# Mutating a nanobody against ribonuclease P protein

The target is the ribonuclease P protein component from a Planctomycetota bacterium. Every structure and binding outcome described here is computed rather than measured.

Target sequence: MPTATSTTAESEPHGYGLPGSARVRRNREFSRIYSRGTRASGPLLTVVALRRRDAGHRVGLSVAKIHGAAVRRNKIKRLLREAFRLERPTLPGQFDLVLIPKQRPGKFALAALRAELRSLVERVAHGGGRPRRPRRKSE

Starting nanobody (VHH): QVQLQESGGGLVQAGGSLRLSCKASGITLSTYETTWYRQAPGKERELVALILPAGSTFTVDSVKGRFTISRDNVQNTVYLEMNNLKPEDTAVYYCNAYSFDSGREYWGQGTQVTVSS

Here is the predicted structure of the unmutated complex.
Amino acid sequence: MPTATSTTAESEPHGYGLPGSARVRRNREFSRIYSRGTRASGPLLTVVALRRRDAGHRVGLSVAKIHGAAVRRNKIKRLLREAFRLERPTLPGQFDLVLIPKQRPGKFALAALRAELRSLVERVAHGGGRPRRPRRKSE
Amino acid sequence: QVQLQESGGGLVQAGGSLRLSCKASGITLSTYETTWYRQAPGKERELVALILPAGSTFTVDSVKGRFTISRDNVQNTVYLEMNNLKPEDTAVYYCNAYSFDSGREYWGQGTQVTVSS
């Protein structure tokens, strides 16, 4: 009877696993990140990063329809999640990240996405970019 | 010099509609993140909707399905179409433009929206 032993204590999704809790999903979470997050941008992506109190990084994706049909957008989403999963164990800081791919012809290369993701998060972690705070527009 | 000019606010009955405009001069909004914020009296300013340079949009749940953000690149204007307005939508609405590349940020002066029951 292949039961508990076939589902033995899995390797903790601590290194390269991407548990569901590492994903930003709720509208309220995206709203907070967009409202308060620091932006950094390069040729392939923009990152909006909000510092977390809790350990670990989380990821949300914003892939515009300008990137093409649903199949292509889903491929881009998978590449971005994979890039995040692979970099997550060693990224500095603790952030909620929204990844926003830039329009470009051709395919995204995983290695290039990984390198740029790391570079942008390092920039935010070391004081690059500018945190945004809602401003009160009163006299 | 850069200016963001909001317009289209006013007094409207609950259930009504308004279309806000944020017209920019001195910058090209298609290279900016453009955000509508609102602030009701005594409350913190809150994000309502945004549109990214590539055209991806985000709208908060409290207005999703009722408000739509869009951009006209020819007119260099971002719109907020507001339908089925409710008294809780009463606020001053502000346009914000932010450049990812330069970090520059601009604010409009705001436009009042008042929804009466």

Residues are numbered sequentially along each chain, not by an antibody scheme. In the starting design, binder F58 in CDR2 lies against a target helix, touching N27, F30, S31 and Y34. Binder L47 and L50 also meet target Y34, while binder T59 and D61 hydrogen-bond to target N27. Nearby, binder L52 rests on target I100, and binder S56 engages target S62 and A64.

Elsewhere the nanobody faces arginines. Binder E33 forms salt bridges with target R39 and R132, and the latter also draws polar contacts from binder Y37, N96 and E105. In CDR3, Y98 and F100 lie against target R39. This design is the current lead at the outset, and each step mutates whichever design then holds that place.

Step 1. Here is the call for T35L+G103D: predicted binding is sharply down. In the lead, binder T35 in CDR1 grazes target R132, and binder G103 in CDR3 grazes target R130. The variant cannot be placed reliably on the target. An aspartate near an arginine looks attractive, and these faint contacts do not explain the loss.

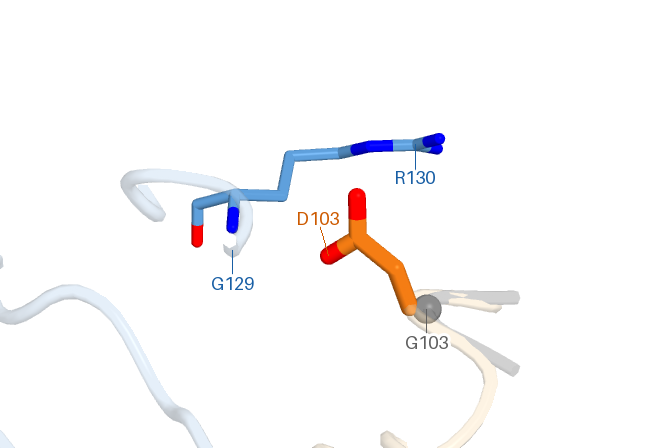
G103D laid onto the earlier pose near target G129 and R130, with the old residue in gray, the new in orange and the target's residues in blue. Each close-up shows one of several predicted models, with close polar atoms joined by dashes; the text counts only contacts that most of the models share.

Step 2. The binder bearing F58L is predicted to stick to the target far worse than the current lead. Phenylalanine spreads across target N27, F30, S31 and Y34, whereas leucine yields no dependable pose. Leucine is still hydrophobic, so this single mutation suggests that the helix needs the broad, flat face of a ring.

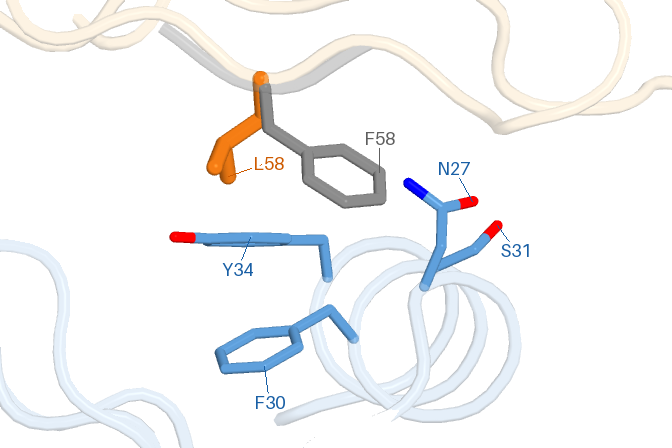
F58L laid onto the earlier pose beside target N27, F30, S31 and Y34.

Step 3. The L52F+F58V variant, modelled in complex with the target, is seemingly a much weaker binder. It enlarges the side chain facing target I100 and shrinks the one on the helix, and its position becomes uncertain. Given step 2, losing the ring could be explanation enough, so L52F cannot be judged separately.

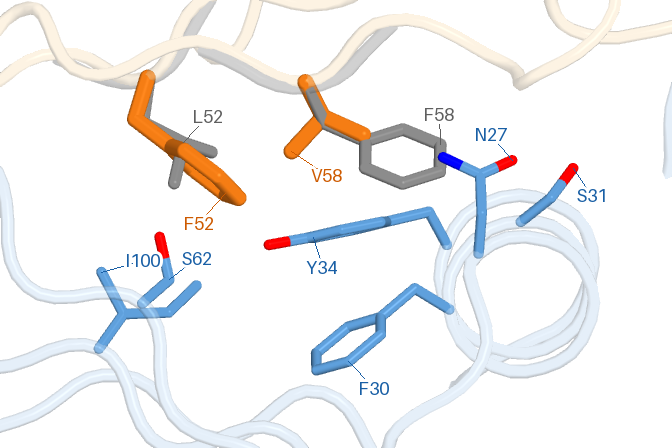
L52F+F58V overlaid on the earlier pose, with target F30, Y34, S62 and I100.

Step 4. For G55P, the call is that predicted binding is flat. Binder G55 only brushes target A64, while the proline rests against target I66. Backbone hydrogen bonds appear from binder F100 and D101 to target R130, but binder S56 and Y98 lose their packing on target A64 and R39, respectively. The changes may cancel, and the proline is not kept.

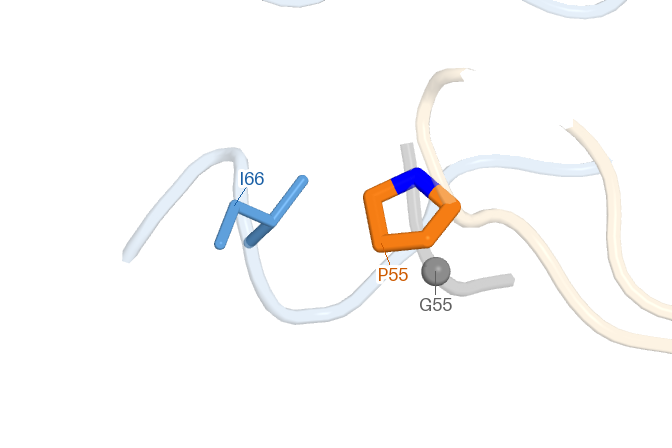
G55P beside target I66.

Step 5. The binder bearing L52V is expected to hold the target about as well as the current lead. The shorter valine still reaches target I100, and binder S56 gains hydrogen bonds to the backbone of target S62 and A64. Either aliphatic side chain appears adequate in this setting, and the lead retains leucine.

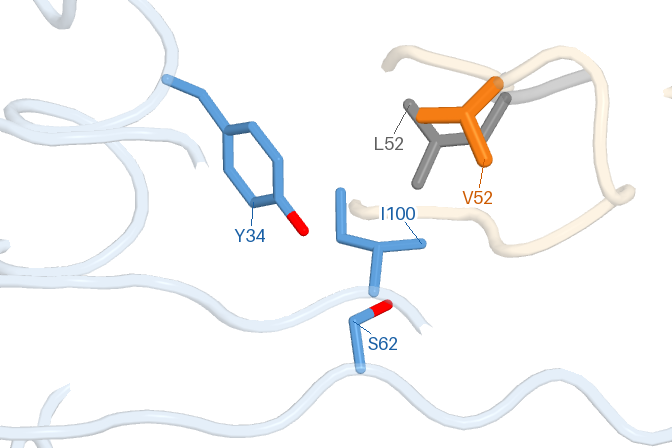
L52V with target Y34, S62 and I100.

Step 6. Modelled with the target, A54W+S56I looks like a far weaker binder. In the lead, binder A54 skims target A64 and I66, and binder S56 hydrogen-bonds to target S62. No trustworthy pose emerges for the variant. Tryptophan may crowd the target loop, and isoleucine lacks serine's hydroxyl, so either mutation could be responsible.

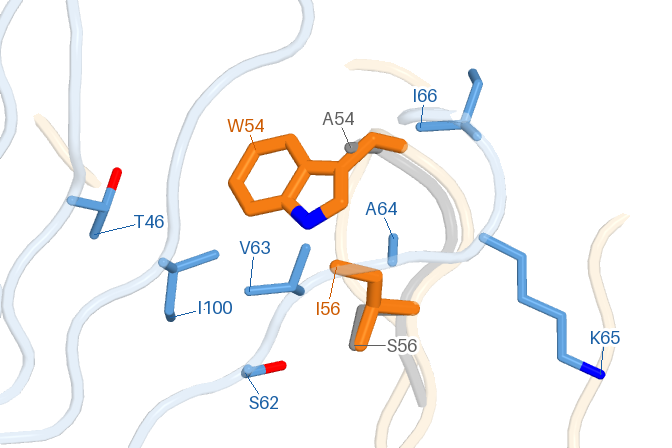
A54W+S56I overlaid on the earlier pose, near target S62, A64 and I66.

Step 7. Here is the call for L50G+F100L: computed binding is far down. Glycine removes the side chain that meets target Y34, and leucine replaces the ring lying on target R39 and T46. The variant has no clear placement, perhaps because packing is thinned in separate parts of the interface at once.

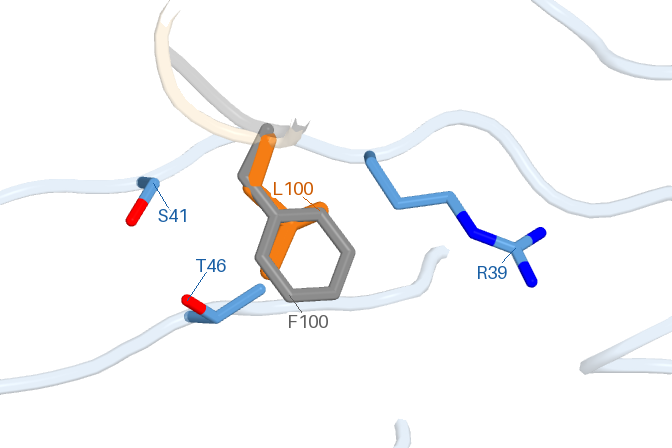
F100L laid onto the earlier pose beside target R39, S41 and T46.

Step 8. The binder bearing F58N+G103E is predicted to stick much worse than the current lead. A small amide replaces the ring on the target helix, and an acid replaces the glycine near target R130. The complex is too uncertain to show new contacts. Any attraction the glutamate offers apparently cannot make up for the missing ring.

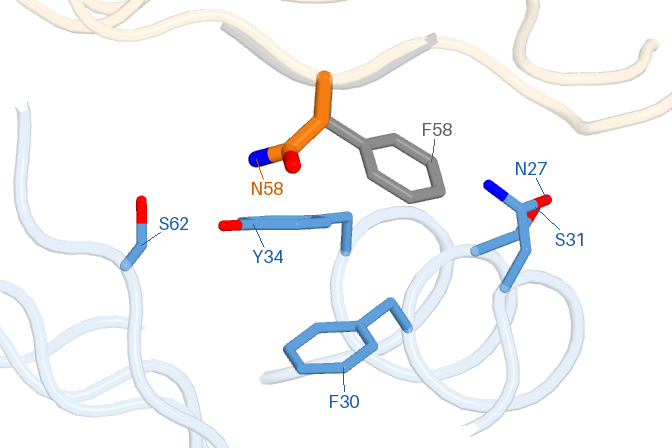
F58N overlaid on the earlier pose, with target N27, F30, S31 and Y34.

Step 9. The F58T+N96W variant, modelled with the target, seems a far weaker binder. Threonine offers the helix much less surface than phenylalanine, while tryptophan puts bulk where binder N96 hydrogen-bonds to target R132. No reliable pose remains, and both mutations may contribute.

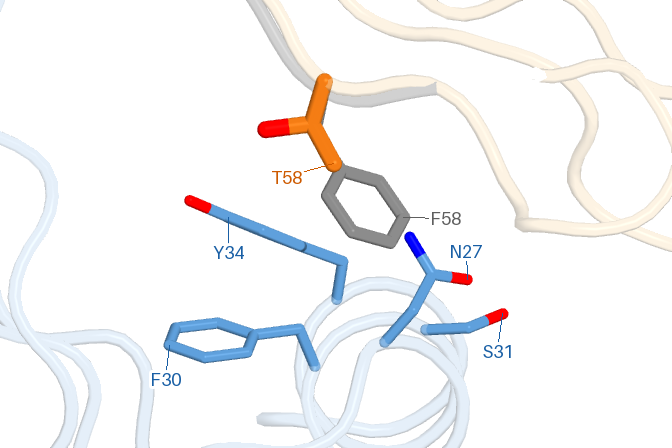
F58T laid onto the earlier pose beside target N27, F30, S31 and Y34.

Step 10. The call for L50F+F58E is that predicted binding falls steeply. Both original residues touch target Y34, and the variant finds no convincing fit. Glutamate would put a charge against target F30 and Y34, which is probably costly, and a new ring at binder position 50 does not rescue it. The starting design is still the lead.

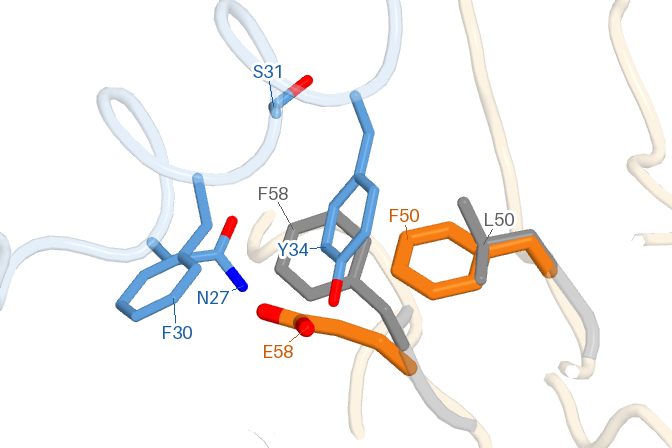
L50F+F58E overlaid on the earlier pose, with target N27, F30, S31 and Y34.

Step 11. The binder bearing T59N+Y98L is predicted to stick better than the current lead. Binder N59 preserves the hydrogen bond to target N27, which uses the binder's backbone. Binder L98 stays on target R39 but gives up tyrosine's contact with target R132, and binder D61 loses its side-chain hydrogen bond to target N27. These contacts do not explain the gain, and neither mutation can be credited alone. Both pass into the new lead.

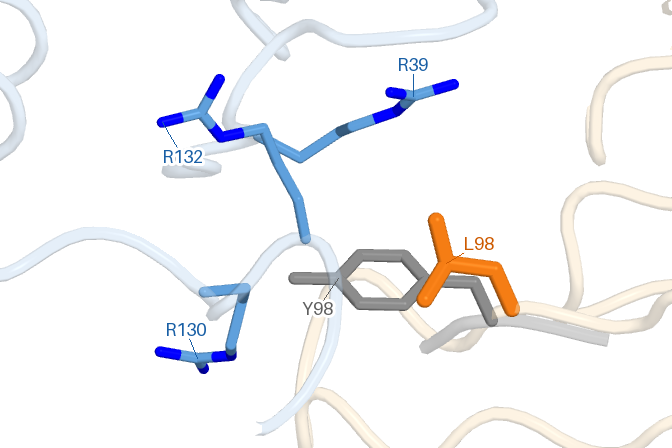
Y98L with target R39, R130 and R132.

Step 12. The L52V variant of this lead, modelled with the target, is seemingly a much weaker binder. Leucine rests on target I100, but with valine the nanobody can no longer be placed with confidence. The same mutation is neutral in step 5, so tolerance of a shorter side chain apparently depends on the rest of the binder, which now carries T59N+Y98L. Leucine stays.

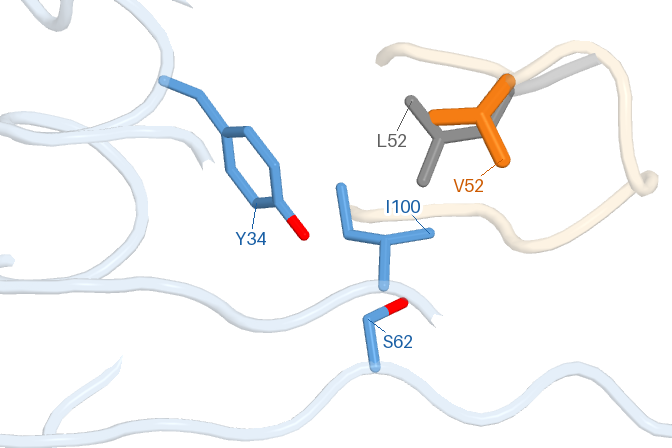
L52V laid onto the earlier pose near target Y34, S62 and I100.

Step 13. Here is the call for F100Y: predicted binding is up. Tyrosine lies against target R39 and T46, just as phenylalanine does. Its hydroxyl may suit these polar neighbours while the ring preserves the packing, although no new hydrogen bond appears to support that reading. F100Y joins the lead.

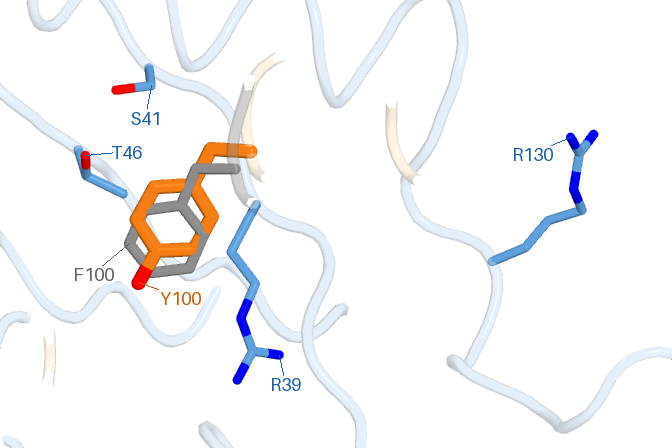
F100Y with target R39, S41, T46 and R130.

Step 14. The binder bearing S56N+S102T is expected to grip the target far better than the current lead. Binder N56 keeps serine's hydrogen bond to target S62 and its contact with target A64, and adds a bond to the backbone of target S62. An amide offers separate donor and acceptor groups, which plausibly suits this site. Binder position 102 makes no lasting contact before or after, though an indirect contribution cannot be excluded. Both mutations are carried forward.

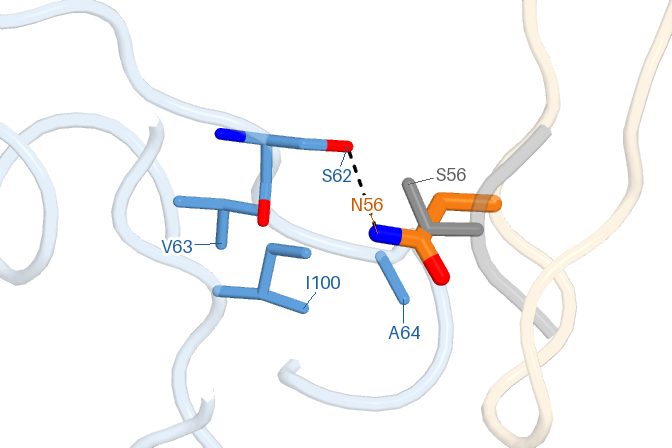
S56N with target S62, V63, A64 and I100.

Step 15. Modelled in complex, F58Y+Y100D appears to be a far weaker binder. Binder Y58 keeps the helix contacts and adds hydrogen bonds to the backbone of target N27 and S31. Binder D100 touches target R39, without a salt bridge, and hydrogen-bonds to target T46. However, the nanobody shifts, and binder D61 loses its backbone bond to target N27. The added hydroxyl at 58 or the lost ring at 100 may cost more than the new bonds return, and neither mutation is kept.

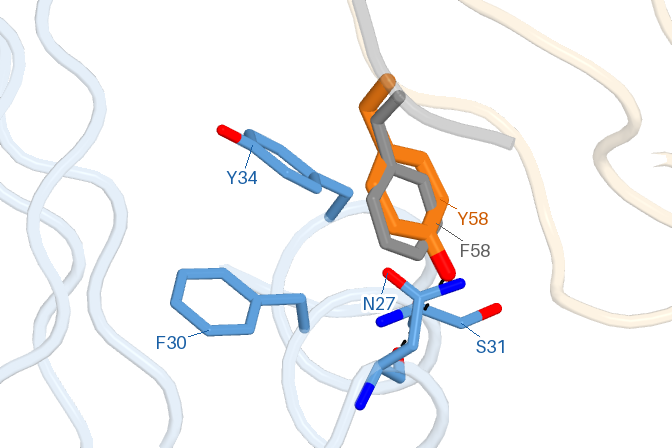
F58Y with target N27, F30, S31 and Y34.

Step 16. For L98Y+Y100F, the call is that computed binding is about level. Both positions revert to their starting residues, with binder Y98 still on target R39 and binder F100 on target R39 and T46. Despite the gain in step 13, this patch seems to accept either pairing in the present background. The lead is unchanged.

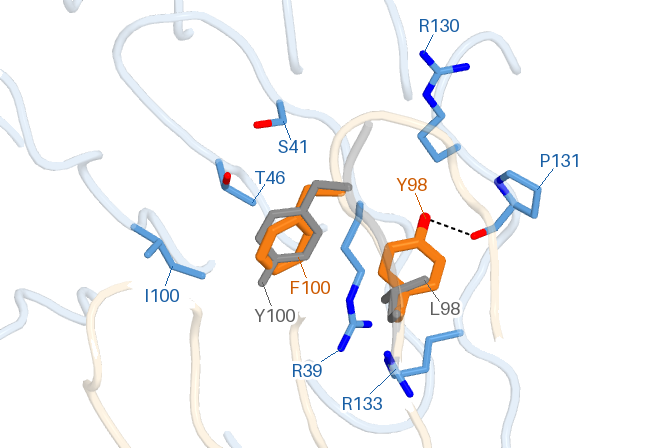
L98Y+Y100F with target R39, S41, T46 and R130.

Step 17. The binder bearing L50G+G103T is predicted to stick far worse than the current lead. Binder G50 loses touch with target Y34, while T103, at a position previously out of contact, makes a backbone hydrogen bond to target R130. The nanobody shifts: its L47 slides from target Y34 to S35, its L52 meets target Y34, and its T35 bonds to target R132. Binder N56 loses its hold on target A64 and the S62 backbone. The loss of leucine, shared with step 7, is a plausible cause, though never tested alone. Neither mutation is kept.

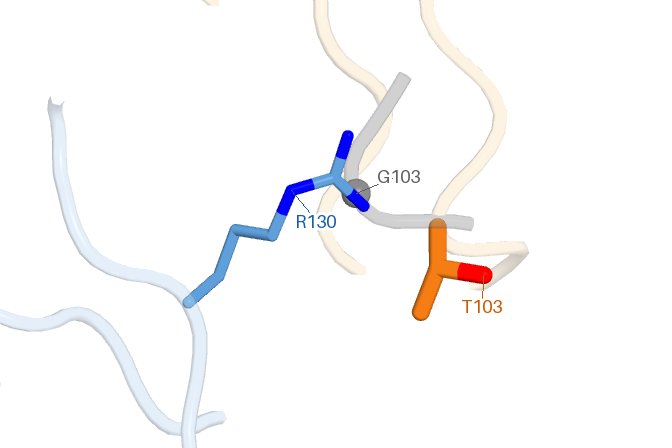
G103T beside target R130.

The best design overall is the lead from step 14, which carries S56N+T59N+Y98L+F100Y+S102T. Its interface is modelled with confidence, and it is predicted to bind far better than the start.

Final sequence: QVQLQESGGGLVQAGGSLRLSCKASGITLSTYETTWYRQAPGKERELVALILPAGNTFNVDSVKGRFTISRDNVQNTVYLEMNNLKPEDTAVYYCNALSYDTGREYWGQGTQVTVSS

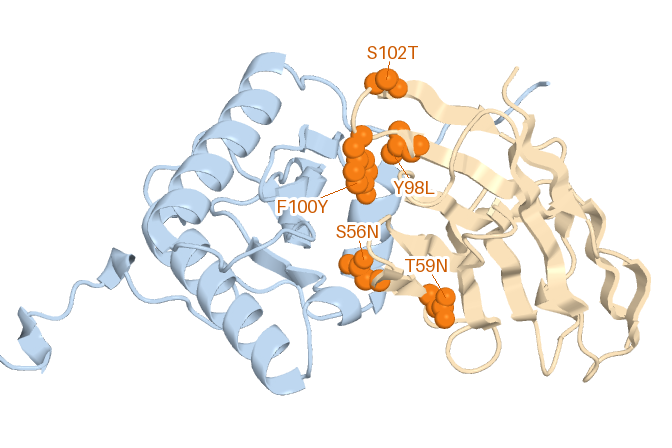
The whole final complex, with the target pale blue, the binder pale orange and the side chains that differ from the start as orange spheres.

The predictions favor a binder that covers the target helix with phenylalanine at 58, supported by leucines at 47 and 50 on target Y34 and at 52 on target I100. They favor a hydrogen-bonding side chain at 56 facing target S62, with asparagine, introduced alongside T102, faring best. Binder positions 59 and 61 hold target N27 through their backbones.

Around target R39, the models accept leucine or tyrosine at binder position 98 and favor an aromatic ring at 100, preferably tyrosine when 98 is leucine. Binder E33 and E105 pair with target R39 and R132, and binder W107 lies along target P134 to K137, though none of these binder positions is tested by mutation.

The clearest thing to avoid is replacing binder F58, since every variant that does so is predicted to bind far worse. Shortening binder L52 is risky too. Glycine at 50, tryptophan at 54 or 96, isoleucine at 56, a non-aromatic residue at 100 and any side chain at 103 are suspect, but are seen only in paired mutations. On this target, the predictions favor extra hydrogen bonds only when the existing packing stays in place.